How does an antibody grip the end of a helix and the loop that follows it? Such a site mixes small nonpolar side chains, polar ones and exposed backbone, and each needs a suitable partner. The target here is a DUF3240 domain-containing protein from Stenotrophomonas pictorum.

Target sequence: MMPRVRLCLTFPRSLEATISDVLIAAPGLPGFTLISVEGHGGDFVNASTAERVRGRMDQRVLWMLVDQEKHQQVLALLRATVVSNLVHWWLEPVLDGGQLA

Starting antibody Fv: VH: DVQLKQSGPGLVQPSQSLSITCTVSGFSLSDYNFHWVRQSPGKGLEWLGVISKHGDTAYNAAFISRLTISKDNSKSQVFFKMNSLQANDTGIYYCGRGRQLNAMYYWGQGTSVTVSS VL: DIQMTQTTSSLSASLGDRVTISCRASQDIYEVLNWYQQKPDGTVKLLIYYASRLHSGVPSRFSGSGSGTDYSLTISNLEQEDIATYFCQQAASFPRTFGGGTKLEIK

All structures here are modeled, so read every effect on binding as a prediction, not a measurement. Binder residues are marked HC (heavy chain) or LC (light chain) and numbered sequentially along each chain; unmarked residues are the target's. Each mutant is built on, and compared with, the best design so far, called the incumbent.

LC A91, in CDR-L3, packs against A80 and shares a backbone hydrogen bond with it. What does LC A91G do to affinity?

Prediction: Affinity decreases. Glycine only grazes A76, R79 and A80. HC N102 gains a backbone bond to A80, but HC D56 leaves V83. Removing the methyl probably costs both packing and backbone rigidity.

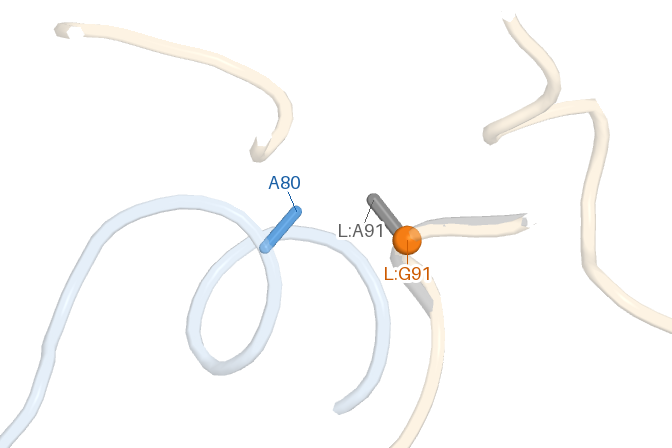
LC A91G beside target A80, with the old side chain gray, the new one orange and target residues blue. Dashes in these pictures mark polar contacts in a single prediction; only those that persist from model to model count as bonds in the text.

HC R99, in CDR-H3, has no steady target contact. Is the interaction likely to be reinforced by HC R99G?

Prediction: Yes, likely reinforced, and this mutant becomes the incumbent. Glycine makes no steady contact either, so any explanation is indirect, perhaps a change in loop shape.

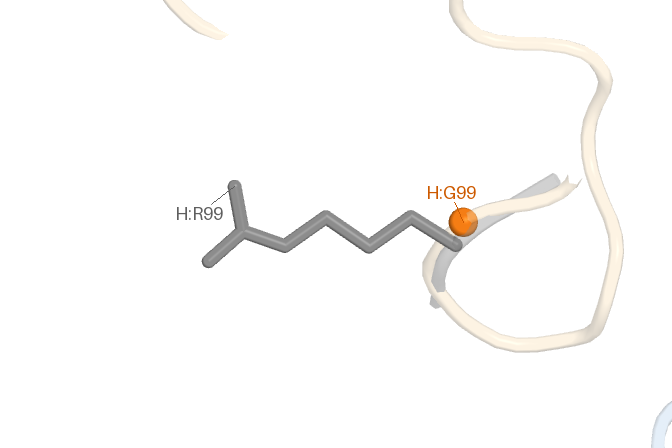
HC R99G, with no target residue near enough to draw.

LC A91 still packs on A80 and bonds to its backbone. Would LC A91T improve on the incumbent?

Prediction: Yes, an improvement, and it is kept. Threonine makes the same contacts as alanine. Its branched side chain may steady the backbone, which would fit the loss seen with flexible glycine.

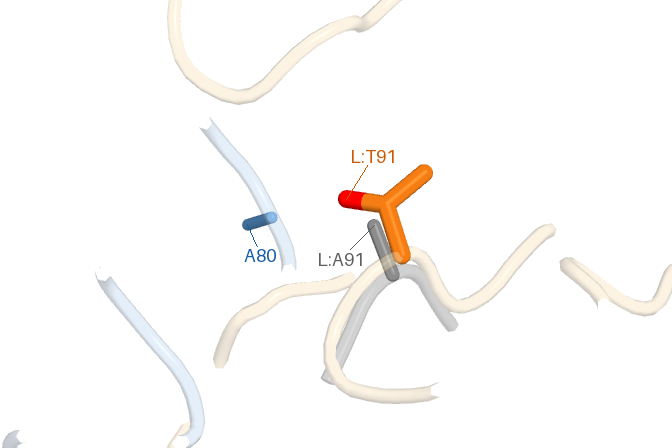
LC A91T beside target A80.

HC H54, in CDR-H2, only brushes S14 and L15 in the incumbent. By your best estimate, does HC H54S strengthen, weaken or preserve binding?

Prediction: Preserves it, by this estimate, so the incumbent stays. Serine has no steady contact, suggesting that this edge contributes little.

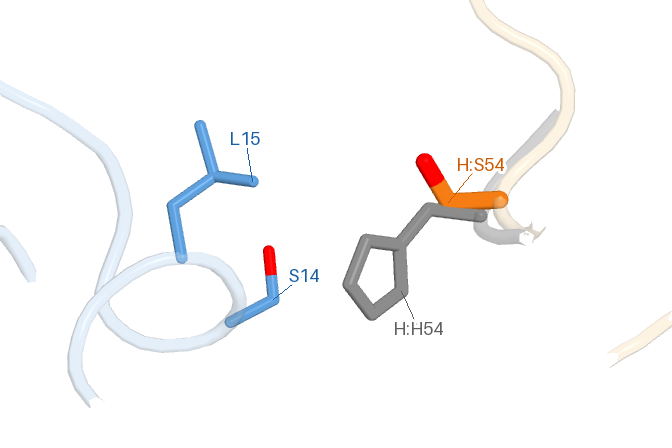
HC H54S near target S14 and L15.

LC A92, in CDR-L3, lightly touches A76 and R79. How would binding shift with LC A92M?

Prediction: It would likely weaken greatly. Methionine packs on A76, but LC T91 loses both its bond and its packing with A80, and LC F94 leaves R79. The longer side chain seems to push the loop off the helix.

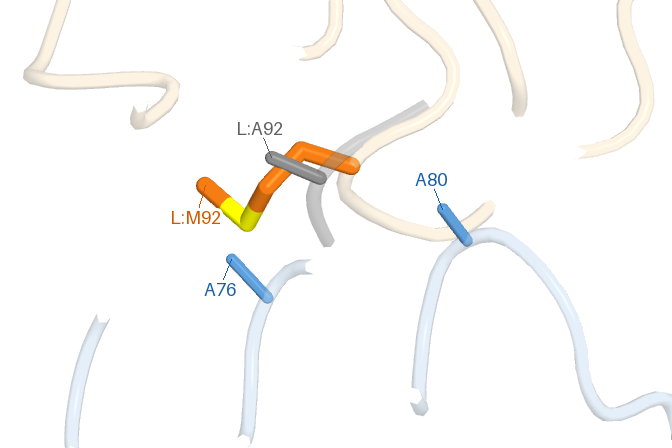
LC A92M with target A76 and A80.

HC T57, in CDR-H2, grazes V83. What happens to binding with HC T57I?

Prediction: Binding probably stays level, and the substitution is dropped. Isoleucine also just grazes V83, although HC D56 now packs there. Extra hydrophobicity apparently earns little at this distance.

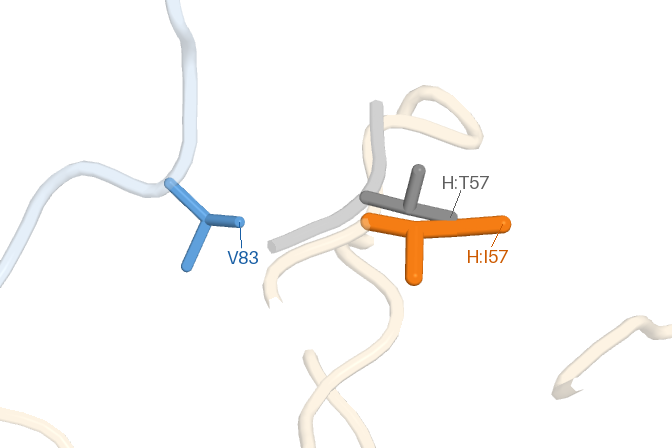
HC T57I near target V83.

HC M104, in CDR-H3, has no steady contact; LC V32, in CDR-L1, skims A76, L77 and A80; LC F94 packs on R79. How do HC M104L, LC V32I and LC F94Y together affect affinity?

Prediction: Affinity increases, and all three carry forward. LC I32 packs on all three residues that valine skimmed, and LC Y94 keeps R79 while bonding to the V82 backbone. HC L104 makes no steady contact, and LC T91 stops packing on A80. A better-filled nonpolar patch is a plausible cause, but no single substitution can claim the gain.

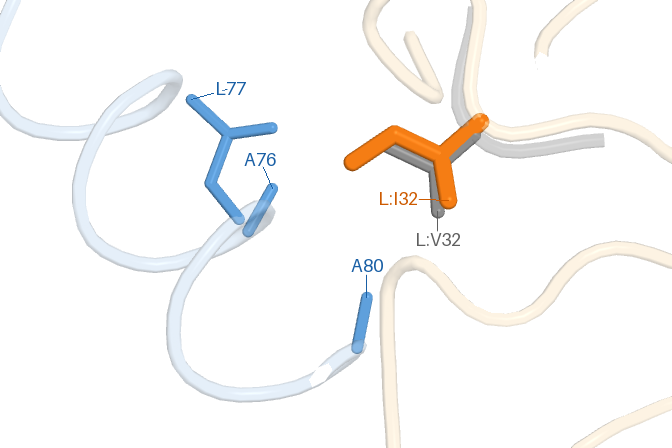
LC V32I with target A76, L77 and A80.

HC F34 in CDR-H1 and HC Q100 in CDR-H3 lack steady contacts, while HC A58 in CDR-H2 brushes V83. Are HC F34V, HC A58G and HC Q100I together likely to reinforce the interaction?

Prediction: No, likely left as is, and none is kept. Glycine still brushes V83 and the other two remain out of contact, consistent with peripheral roles.

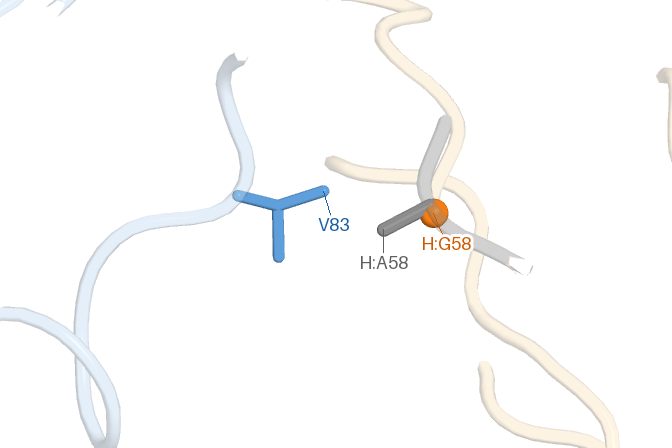
HC A58G near target V83.

LC Y30, in CDR-L1, lies against Q72, Q73 and A76. LC Y50, in CDR-L2, grazes P27 and L77, and LC S93, in CDR-L3, has no steady contact. Is a mutant with LC Y30P, LC Y50D and LC S93R an improvement?

Prediction: No, a large step backward. The complex cannot be modeled with confidence, so its contacts are unknown. Losing two aromatic rings and putting a charge near nonpolar L77 could each hurt.

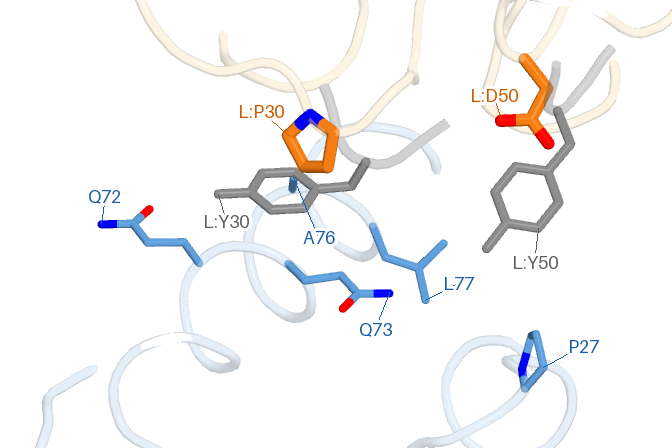
LC Y30P and LC Y50D with target P27, Q72, Q73, A76 and L77.

HC N102, in CDR-H3, hydrogen-bonds to the backbone of A80 and T81. Would you expect HC N102W to strengthen, weaken or preserve binding?

Prediction: Weakens, by this estimate. Tryptophan still bonds to both and packs along A80 through V83, while HC D56 reaches L86 and HC L101 reaches L77. However, HC V50 and HC S52 lose V83, and LC I32 loses A80. The bulky ring appears to displace useful packing.

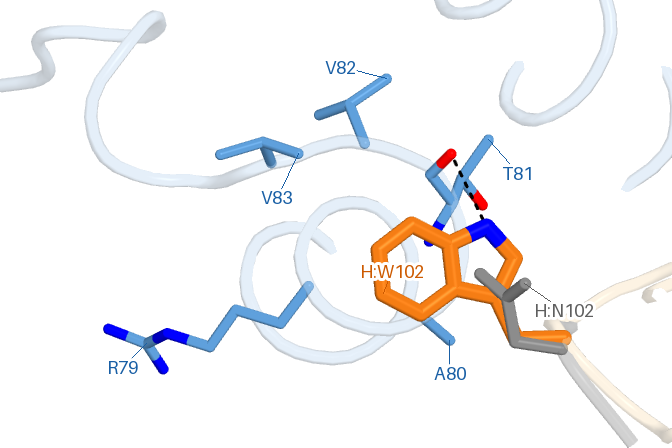
HC N102W with target R79 through V83.

HC D56, in CDR-H2, packs on V83. LC Y94 packs on R79 and bonds to the V82 backbone. LC R96, in CDR-L3, bonds to the backbone of R79 and A80 and packs on A80. How would binding shift with HC D56E, LC Y94Q and LC R96Y?

Prediction: It would likely weaken. Glutamate moves to S84, packing and hydrogen-bonding there, glutamine only skims V83, and HC L101 gains L77. LC Y96 retains just the R79 bond. A looser hold on the helix end may be responsible, though the three effects cannot be separated.

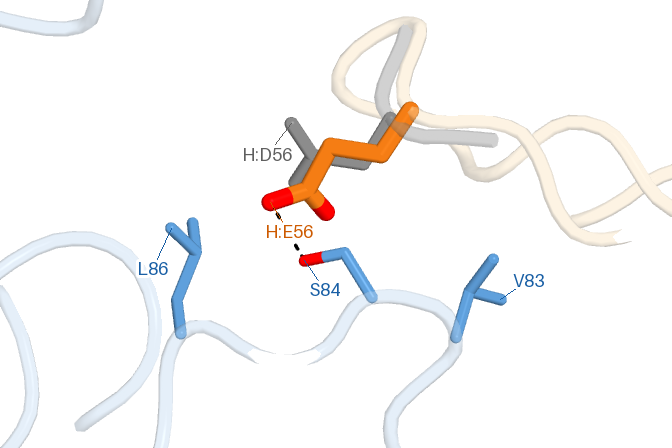
HC D56E with target V83, S84 and L86.

LC R96 holds the backbone of R79 and A80. What happens to binding with LC R96D alone?

Prediction: Binding probably deteriorates sharply. Aspartate forms a salt bridge with R79, and LC T91 and HC N102 gain contacts with R79 and A80, respectively. But HC N102 loses T81, LC I32 loses A80 and LC Y94 loses V82. Carbonyls at a helix's C-terminal end favor hydrogen-bond donors and positive charge, and aspartate offers neither, which likely outweighs the salt bridge.

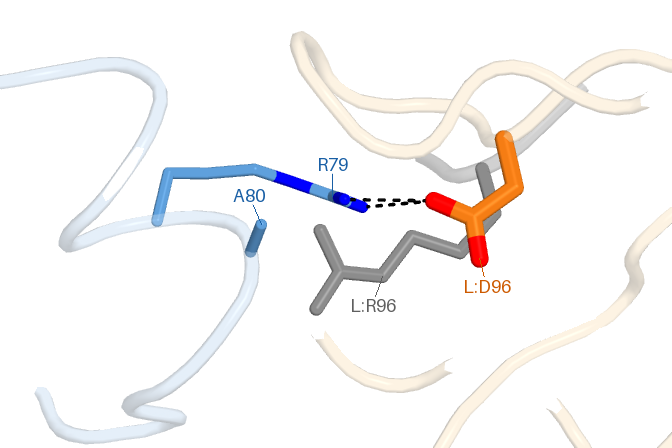
LC R96D with target R79 and A80.

LC Y30 covers Q72, Q73 and A76, LC Y50 skims P27 and L77, and LC S93 has no steady partner. What do LC Y30K, LC Y50F and LC S93N do to affinity?

Prediction: Affinity decreases. Lysine packs on the same three residues, phenylalanine packs on L77, and asparagine brushes R79. These contacts do not explain the loss, though flexible lysine may cover the helix less well than a ring.

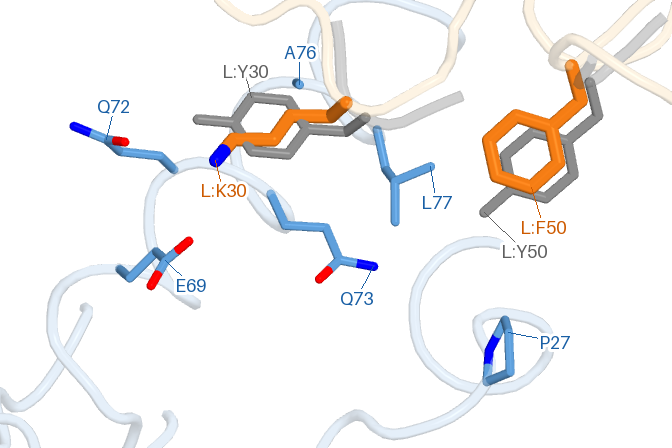
LC Y30K and LC Y50F with target P27, E69, Q72, Q73, A76 and L77.

LC Y94 rests on R79 and bonds to the V82 backbone. Is LC Y94L likely to reinforce the interaction?

Prediction: No, likely left as is, so tyrosine stays. Leucine makes no steady contact, which suggests that the tyrosine's contacts are dispensable.

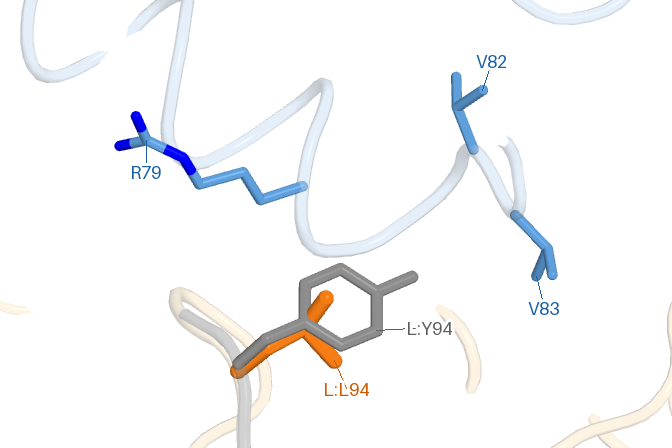
LC Y94L near target R79, V82 and V83.

HC N102 bonds to the backbone of A80 and T81. Would HC N102L improve on the incumbent?

Prediction: No, a step backward. Leucine packs on both and bonds to A80 through its own backbone, but the T81 bond disappears. Together with tryptophan, this suggests that a compact polar side chain suits the spot better than a hydrophobic one.

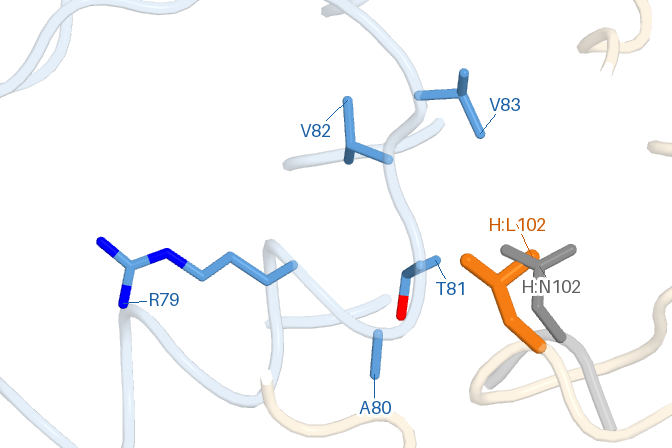
HC N102L with target R79 through V83.

LC R96 packs on A80 and bonds to the backbone there and at R79. Does LC R96T strengthen, weaken or preserve binding?

Prediction: Weakens it greatly, by this estimate. Threonine has no steady contact. HC N102 loses T81 to HC N33 and gains a backbone-to-backbone bond with A80, and HC L101 reaches L77, while LC I32 and LC Y94 lose packing on A80 and R79. Even without a negative charge, a short side chain apparently cannot replace arginine's reach.

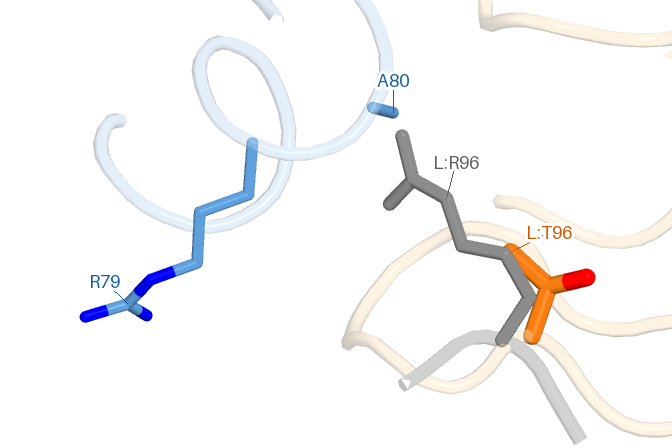
LC R96T with target R79 and A80.

The best design carries HC R99G, HC M104L, LC V32I, LC A91T and LC F94Y. It is predicted to bind far better than the start, with a confidently modeled interface.

Final sequence: VH: DVQLKQSGPGLVQPSQSLSITCTVSGFSLSDYNFHWVRQSPGKGLEWLGVISKHGDTAYNAAFISRLTISKDNSKSQVFFKMNSLQANDTGIYYCGRGGQLNALYYWGQGTSVTVSS VL: DIQMTQTTSSLSASLGDRVTISCRASQDIYEILNWYQQKPDGTVKLLIYYASRLHSGVPSRFSGSGSGTDYSLTISNLEQEDIATYFCQQTASYPRTFGGGTKLEIK

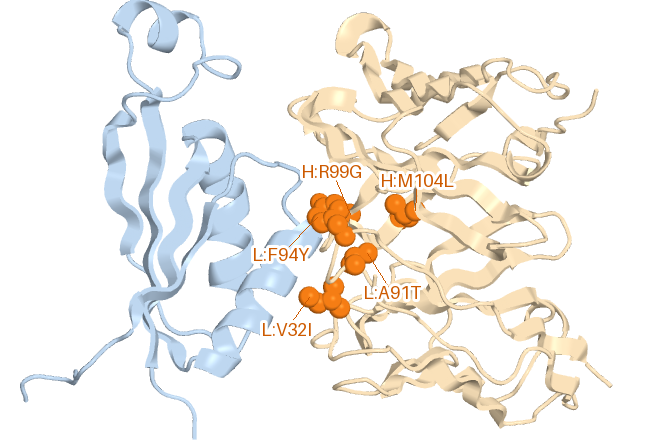
The final complex, with the target pale blue, the binder pale orange and side chains that differ from the start as orange spheres.

What does this target want? Above all, the predictions favor polar partners for the backbone of R79 through T81: a long, positive arginine at LC 96 and a compact asparagine at HC 102. Around them, LC I32 and HC L101 supply nonpolar packing on A80, while HC V50, HC S52 and HC D56 surround V83. Tyrosine at LC 30 and LC 50 is the safer choice, although neither is tested alone.

The predictions also favor threonine at LC 91, a small residue at LC 92 and glycine at HC 99, whereas LC 94 tolerates leucine. Avoid glycine at LC 91, bulk at LC 92, large hydrophobes at HC 102, and trading the backbone bonds of LC R96 for a salt bridge to R79.